Q: A phenylalanine sits between two glutamates near one end of the target, a phage head morphogenesis domain-containing protein from Enterococcus. The binder is a 65-residue minibinder.

Target sequence: MNTKTQQAISNYINSKKELSFDGIDRSKVYNSVIAFIEKGGNPRTYTEEIMQFTGYEYDLCNDILLNSLKKYQAITTKEKMIAAGILAFEWSDSGDKRVCSYCSQRNGKVYFFSDNPVFPGELEGCRCIAYALDEFELADYLNKSI

Starting binder: QHMSFARFEYFHENAPDKLFRELKEHLSPEQVEELMRETEEAYRQGEISEKTAEQYLEFLRRVLQ

The two are predicted to dock like this:
Amino acid sequence: MNTKTQQAISNYINSKKELSFDGIDRSKVYNSVIAFIEKGGNPRTYTEEIMQFTGYEYDLCNDILLNSLKKYQAITTKEKMIAAGILAFEWSDSGDKRVCSYCSQRNGKVYFFSDNPVFPGELEGCRCIAYALDEFELADYLNKSI
Amino acid sequence: QHMSFARFEYFHENAPDKLFRELKEHLSPEQVEELMRETEEAYRQGEISEKTAEQYLEFLRRVLQ
């Protein structure tokens, strides 16, 4: 896992209000999240570790684990597209009716990495994905957006 | 119109059926052969495995047909 991804997960965990109490060791929560992302396995095992470290209920701890994984996946996908020289992506909500209005307003729209847009999956609870445009699709888009 | 090898690799992994149509529709045989040469060079430099190189070359041969 690269430094940028580690920092993003650390920032997420450190910003979580439920984890801000003095009796909670956020480093232990972070270590469980990283172990899950790197080693895989049953998410329930890692969620139960976080429950032990925080004293919170299963659903909250599971949300912390899964949102951290989502953020990792979003950043990794973004970095792969940029490294491949992809210039733009289309925002897709994948037909998920539970998508928030922020994400649904973006569905089907094209975004350029040069504009530094929000990337699908970066926001907490986001289930959206980015479909990379190839050069032929981008040319079609530009011709139609006169 | 040109497709870079990095973009070829990305779409081969993530959307191969779309890539096949786009290459067949938009690239000349000479441009497809350039991707084949880039595949062979990436293998020689140790950037891709023999298995990956074989998969890329088989894919590109189908585009040329």

What do the comparisons rest on?

A: Every structure and binding verdict here comes from computation rather than experiment. Each variant is compared with the parent sequence, the best design so far. The starting binder has no reliably predicted placement on the target.

Q: Sort the binder replacement p.His26Phe: stronger binder, weaker binder or no change?

A: Weaker, as predicted. A more hydrophobic ring in helix 2 leaves the placement uncertain, so no contact explains the drop.

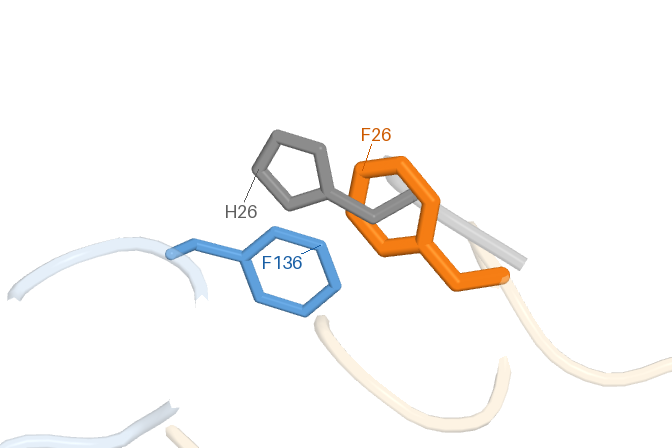
Binder p.His26Phe near target Phe136, with the old side chain gray, the new one orange and target residues blue. The close-ups each come from a single predicted structure, whose polar contacts are dashed; the discussion ignores those that don't recur across predictions.

Q: Hypothetically, would p.Glu22Tyr make binding worse or better?

A: Worse, in the model. Trading this helix 2 acid for a bulky aromatic yields no dependable interface.

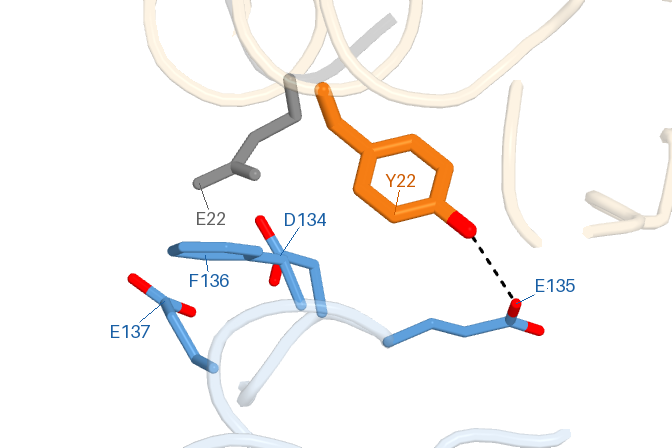
p.Glu22Tyr with target Asp134, Glu135, Phe136 and Glu137.

Q: Does p.Lys18Ile make a better binder?

A: No, a worse one is predicted. Helix 2 loses a flexible positive side chain for a branched hydrocarbon, and the docking stays unresolved.

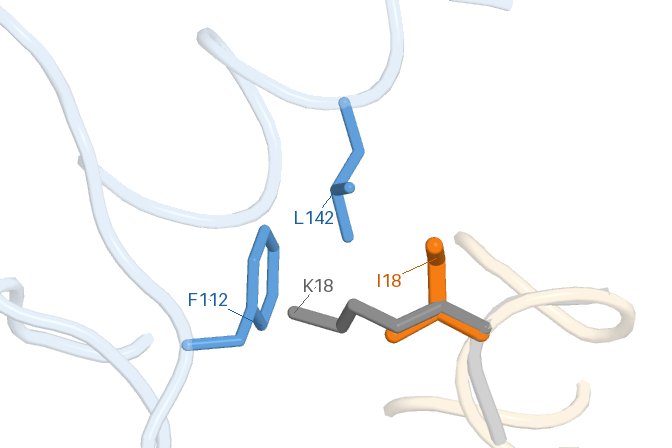
p.Lys18Ile with target Phe112 and Leu142, the old binder overlaid on the new pose.

Q: Predict the consequence of p.Lys18Arg for target engagement.

A: Probably weaker engagement. Arginine keeps the charge with a broader tip, but there are no trustworthy contacts to interpret.

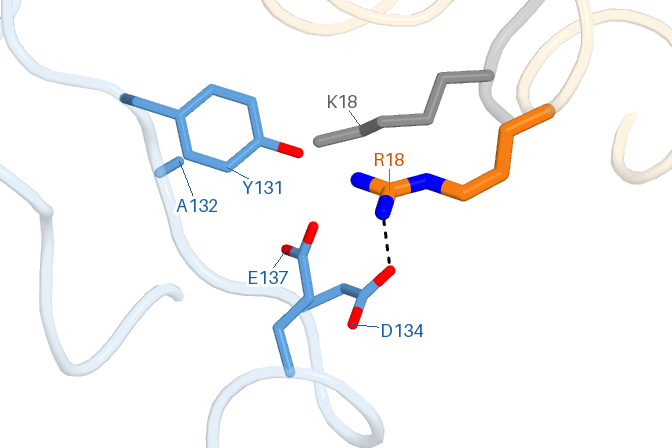
p.Lys18Arg with target Tyr131, Ala132, Asp134 and Glu137.

Q: Is p.Phe11Met worse at binding than the parent sequence?

A: Yes, it is predicted to be worse. A flexible chain replaces a rigid ring in helix 1, and the binder remains unplaced.

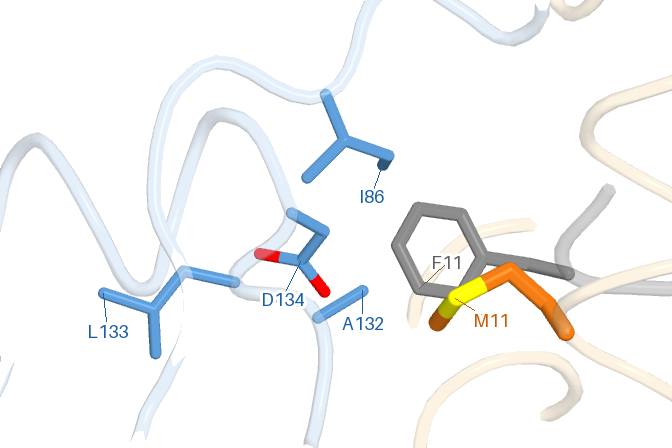
p.Phe11Met with target Ile86, Ala132, Leu133 and Asp134.

Q: Is p.Leu23Ala stronger, weaker or unchanged?

A: Weaker, by prediction. Shortening a leucine in helix 2 might loosen the binder's own packing, though neither version docks convincingly.

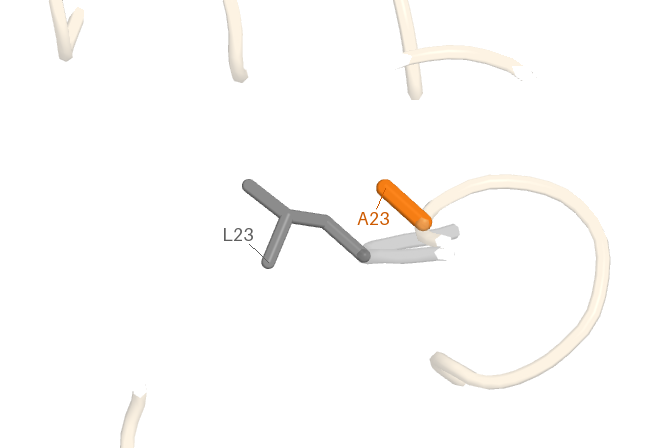
p.Leu23Ala, with no target residue close enough to draw.

Q: Would p.His2Asn + p.Tyr10Trp + p.Glu22Tyr make binding worse or better?

A: Worse, as modelled. These alter the opening loop and the first two helices without settling the placement, and their effects cannot be separated.

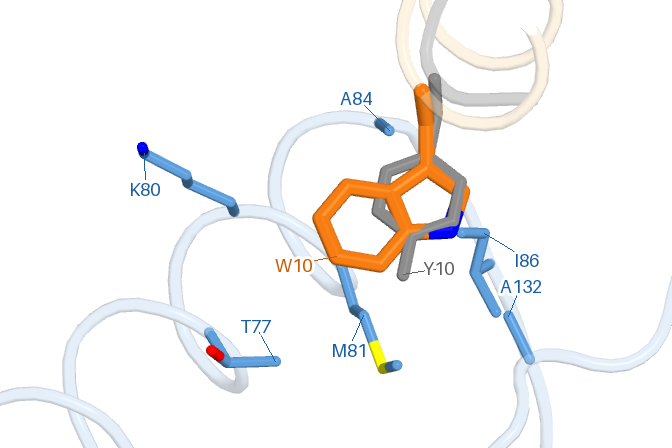
p.Tyr10Trp from this variant, with target Thr77, Lys80, Met81, Ala84, Ile86 and Ala132.

Q: Does p.Phe11Tyr improve the binder?

A: No, the prediction is about the same. Keeping the ring and adding a hydroxyl seems tolerated, but the docking is still uncertain and Phe11 stays.

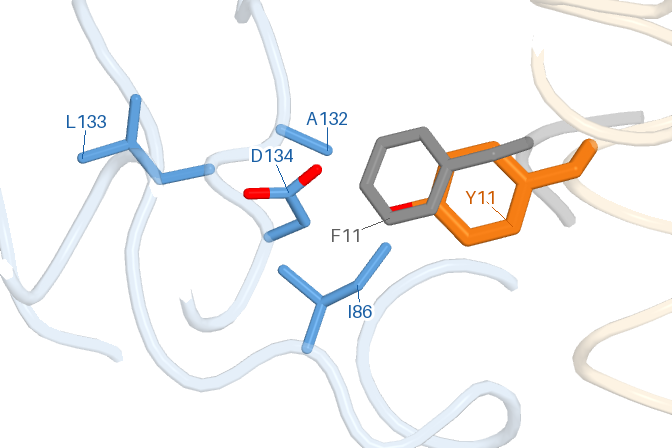
p.Phe11Tyr with target Ile86, Ala132, Leu133 and Asp134.

Q: What should p.Tyr10Trp alone do to engagement?

A: Probably weaken it. The larger ring in helix 1 is unfavorable even by itself, with no reliable contacts to show why.

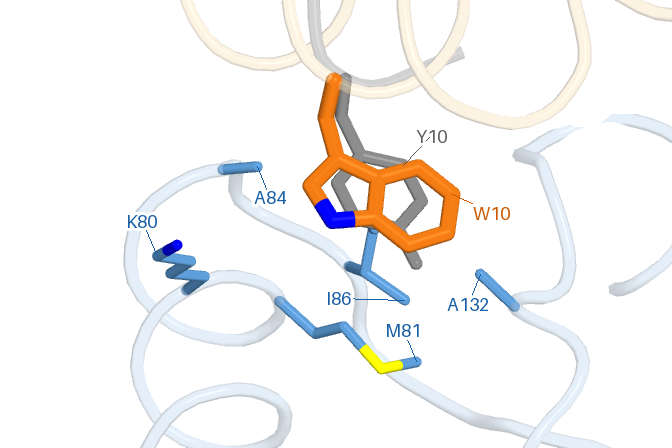
p.Tyr10Trp with target Lys80, Met81, Ala84, Ile86 and Ala132.

Q: Is p.Glu22Gln worse at binding than the parent sequence?

A: No, it is predicted to be far better, and a well-defined complex appears. Binder Gln22 hydrogen-bonds to target Asp134 and rests against that residue and Phe136. Glutamate plausibly repels this acidic stretch, whereas glutamine has a similar shape, no charge and an amide that donates hydrogen bonds. Losing the charge is apparently not enough, since tyrosine fares poorly here. This variant becomes the parent sequence.

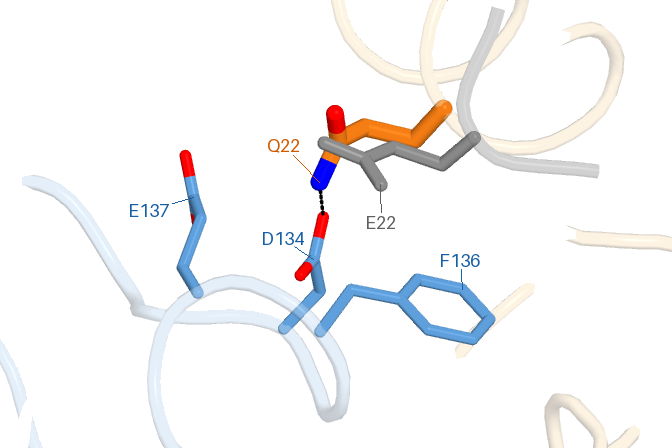
p.Glu22Gln with target Asp134, Phe136 and Glu137.

Q: Where does p.Lys18Glu + p.His26Leu + p.Leu27Gly fall: stronger, weaker or unchanged?

A: Far weaker, by prediction, and the defined placement is lost. In the parent sequence, Lys18 forms a salt bridge with target Glu137 and a hydrogen bond to the backbone of target Ala132. Binder His26 and the loop residue Leu27 lie against target Phe136. Reversing the charge likely brings repulsion, and glycine has no side chain to cover the ring, but no single replacement can be blamed.

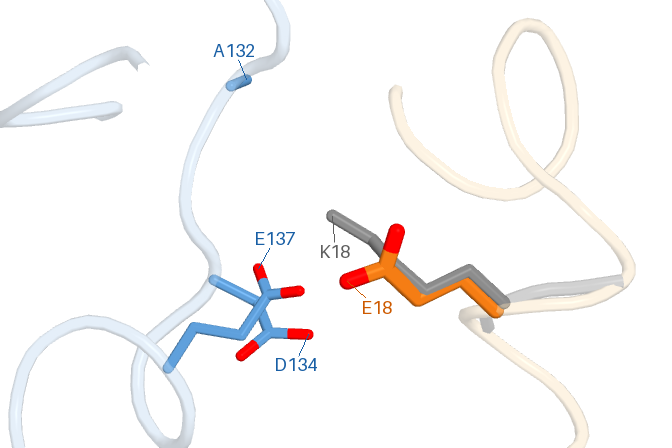
p.Lys18Glu with target Ala132, Asp134 and Glu137, the variant overlaid on the earlier pose.

Q: Hypothetically, would p.Glu9Ala + p.Glu25Lys + p.Phe59Leu make binding worse or better?

A: Better, as computed, and all three are carried forward. These positions, in helices 1, 2 and 4, make no consistent target contact before or after, so contacts do not explain the gain. A less negative binder may suit the acidic site, or the fold may shift subtly.

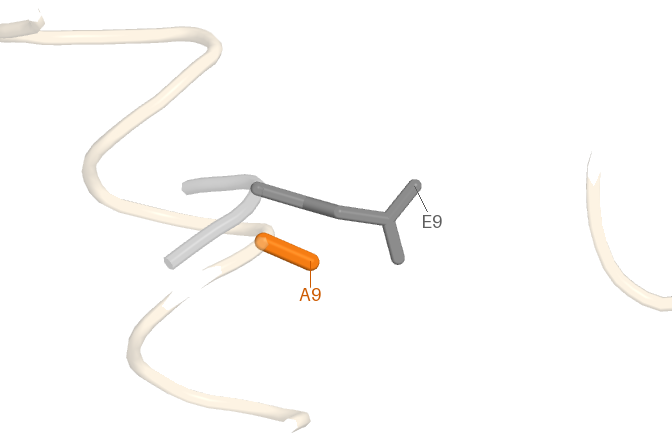
p.Glu9Ala from this variant, with no target residue close enough to draw.

Q: Does p.Glu34Gln make a better binder?

A: No, it is predicted to be no different. Neither side chain at this helix 3 position steadily touches the target, so removing negative charge is evidently no general recipe. Glu34 stays.

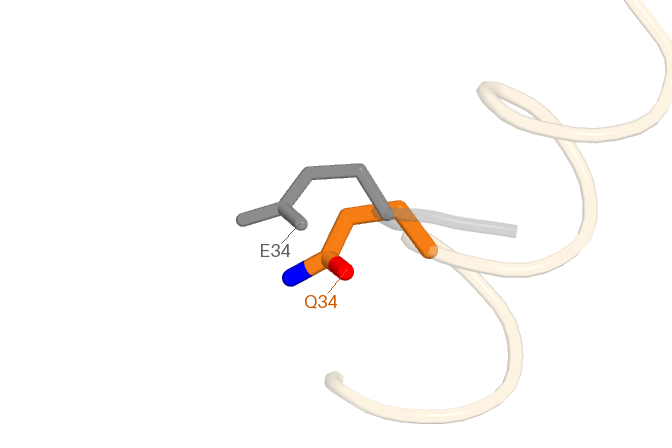
p.Glu34Gln, with no target residue close enough to draw.

Q: Predict the consequence of p.Met3Glu + p.Arg7Ile + p.Gln22Leu.

A: Probably far weaker engagement, with no dependable placement left. In the parent sequence, Met3 in the opening loop leans on target Glu135. Arg7 in helix 1 forms a salt bridge with that glutamate and a hydrogen bond to the backbone of target Gly85. The variant brings an acid toward Glu135, removes the arginine and gives up the amide that bonds to target Asp134. Any of these could contribute.

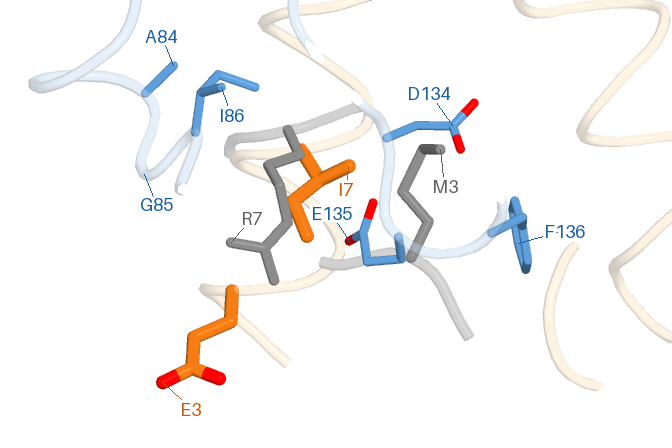
p.Arg7Ile and p.Met3Glu with target Ala84, Gly85, Ile86, Asp134, Glu135 and Phe136, the variant overlaid on the earlier pose.

Q: Is p.Met3Tyr + p.Lys18Met + p.His26Trp worse than the parent sequence?

A: Yes, far worse in the prediction, and the docking becomes uncertain again. Methionine cannot reproduce the bonds from Lys18 to target Glu137 and Ala132. The larger rings may also crowd target Glu135 and Phe136, where Met3 and His26 sit. The individual costs are unknown.

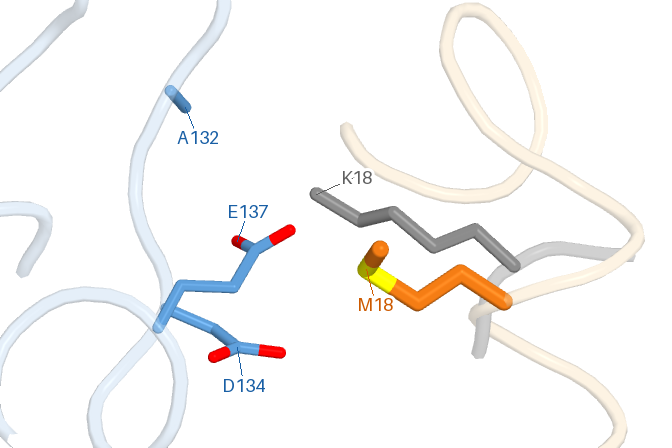
p.Lys18Met from this variant, with target Ala132, Asp134 and Glu137.

Q: Sort p.Arg7Ile alone: stronger, weaker or no change?

A: Stronger, as predicted, and it joins the parent sequence. Isoleucine gives up arginine's salt bridge and hydrogen bond but still packs against target Gly85, Ile86 and Glu135, while binder Ser4 gains a hydrogen bond to Glu135. A compact hydrophobic side chain may fit better beside Ile86, with serine serving the acid. This suggests that the earlier combined variant suffers from p.Met3Glu, p.Gln22Leu or an interplay among its replacements.

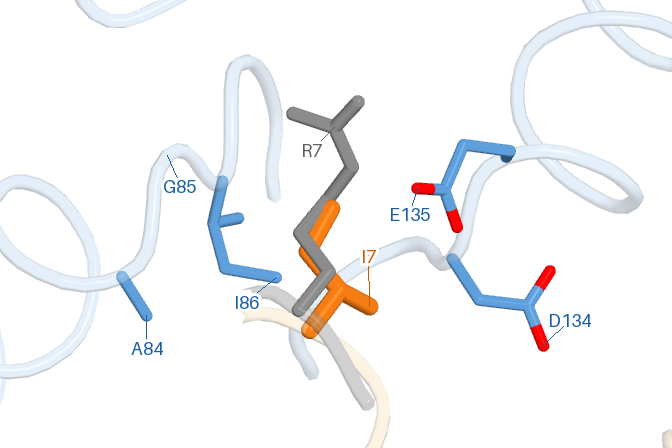
p.Arg7Ile with target Ala84, Gly85, Ile86, Asp134 and Glu135.

Q: Would p.Gln22Lys make binding worse or better?

A: Worse, in the model. Lysine trades glutamine's hydrogen bond and packing for salt bridges with target Asp134 and Glu137. Meanwhile, binder Lys18 loses its bonds to target Glu137 and Ala132, and binder Phe11 loses contact with target Leu133. The two lysines may compete for the same acidic patch, so the new salt bridges appear to cost more than they give.

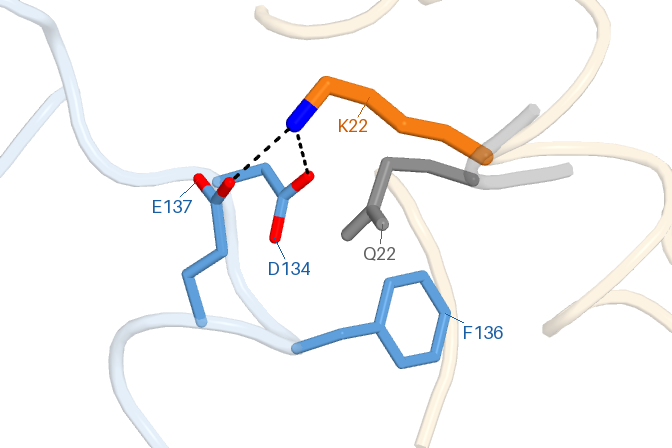
p.Gln22Lys with target Asp134, Phe136 and Glu137.

Q: Does p.Tyr10Arg make a better binder?

A: No, a far worse one is predicted, with no reliable placement. Tyr10 lies across target Lys80, Met81, Ala84, Ile86 and Ala132, a largely nonpolar surface. Arginine lacks the aromatic ring and brings positive charge toward Lys80. Since tryptophan is also unfavorable in the starting binder, ring size probably matters too.

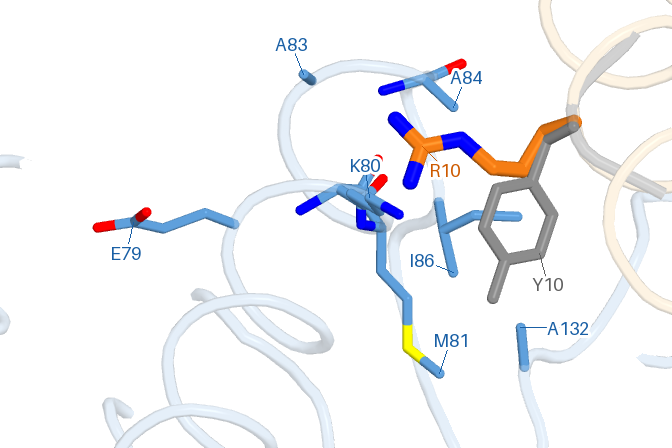
p.Tyr10Arg with target Glu79, Lys80, Met81, Ala83, Ala84, Ile86 and Ala132, the variant overlaid on the earlier pose.

Q: Which design comes out best overall?

A: The one carrying p.Arg7Ile + p.Glu9Ala + p.Gln22 in place of glutamate + p.Glu25Lys + p.Phe59Leu, with a confidently modelled interface and far better predicted binding than the start.

Final binder: QHMSFAIFAYFHENAPDKLFRQLKKHLSPEQVEELMRETEEAYRQGEISEKTAEQYLELLRRVLQ

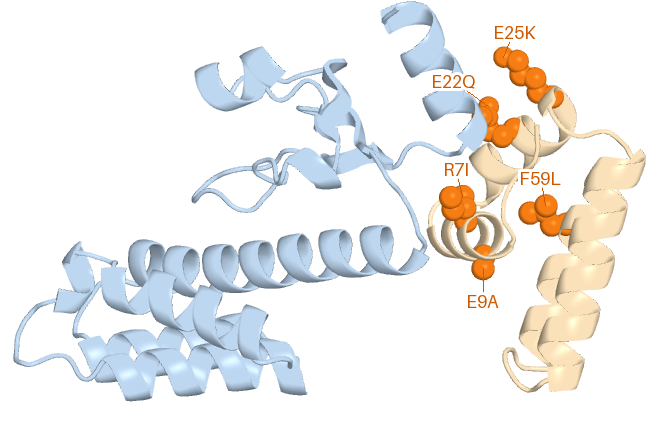
The final complex, with the target pale blue, the binder pale orange and side chains that differ from the start as orange spheres.

Q: What does this target want from a binder?

A: The predictions favor hydrophobic packing from helix 1: tyrosine at binder position 10 against target Met81, Ala84 and Ile86, isoleucine at 7 beside target Gly85 and Ile86, and a phenylalanine-sized ring at 11 against target Ile86 and Leu133.

For the target's acidic stretch, they favor well-placed hydrogen-bond donors: neutral Gln22 for Asp134, Ser4 for Glu135, and Lys18 for Glu137 and the Ala132 backbone. Binder Gln1, Met3, His26 and Leu27 surround target Phe136, although the evidence for each is less direct.

They disfavor an acid, a tyrosine or a second lysine at binder position 22, arginine or tryptophan at 10, and replacing Lys18. An extra salt bridge is no assurance of stronger predicted binding, especially when it disturbs neighboring contacts.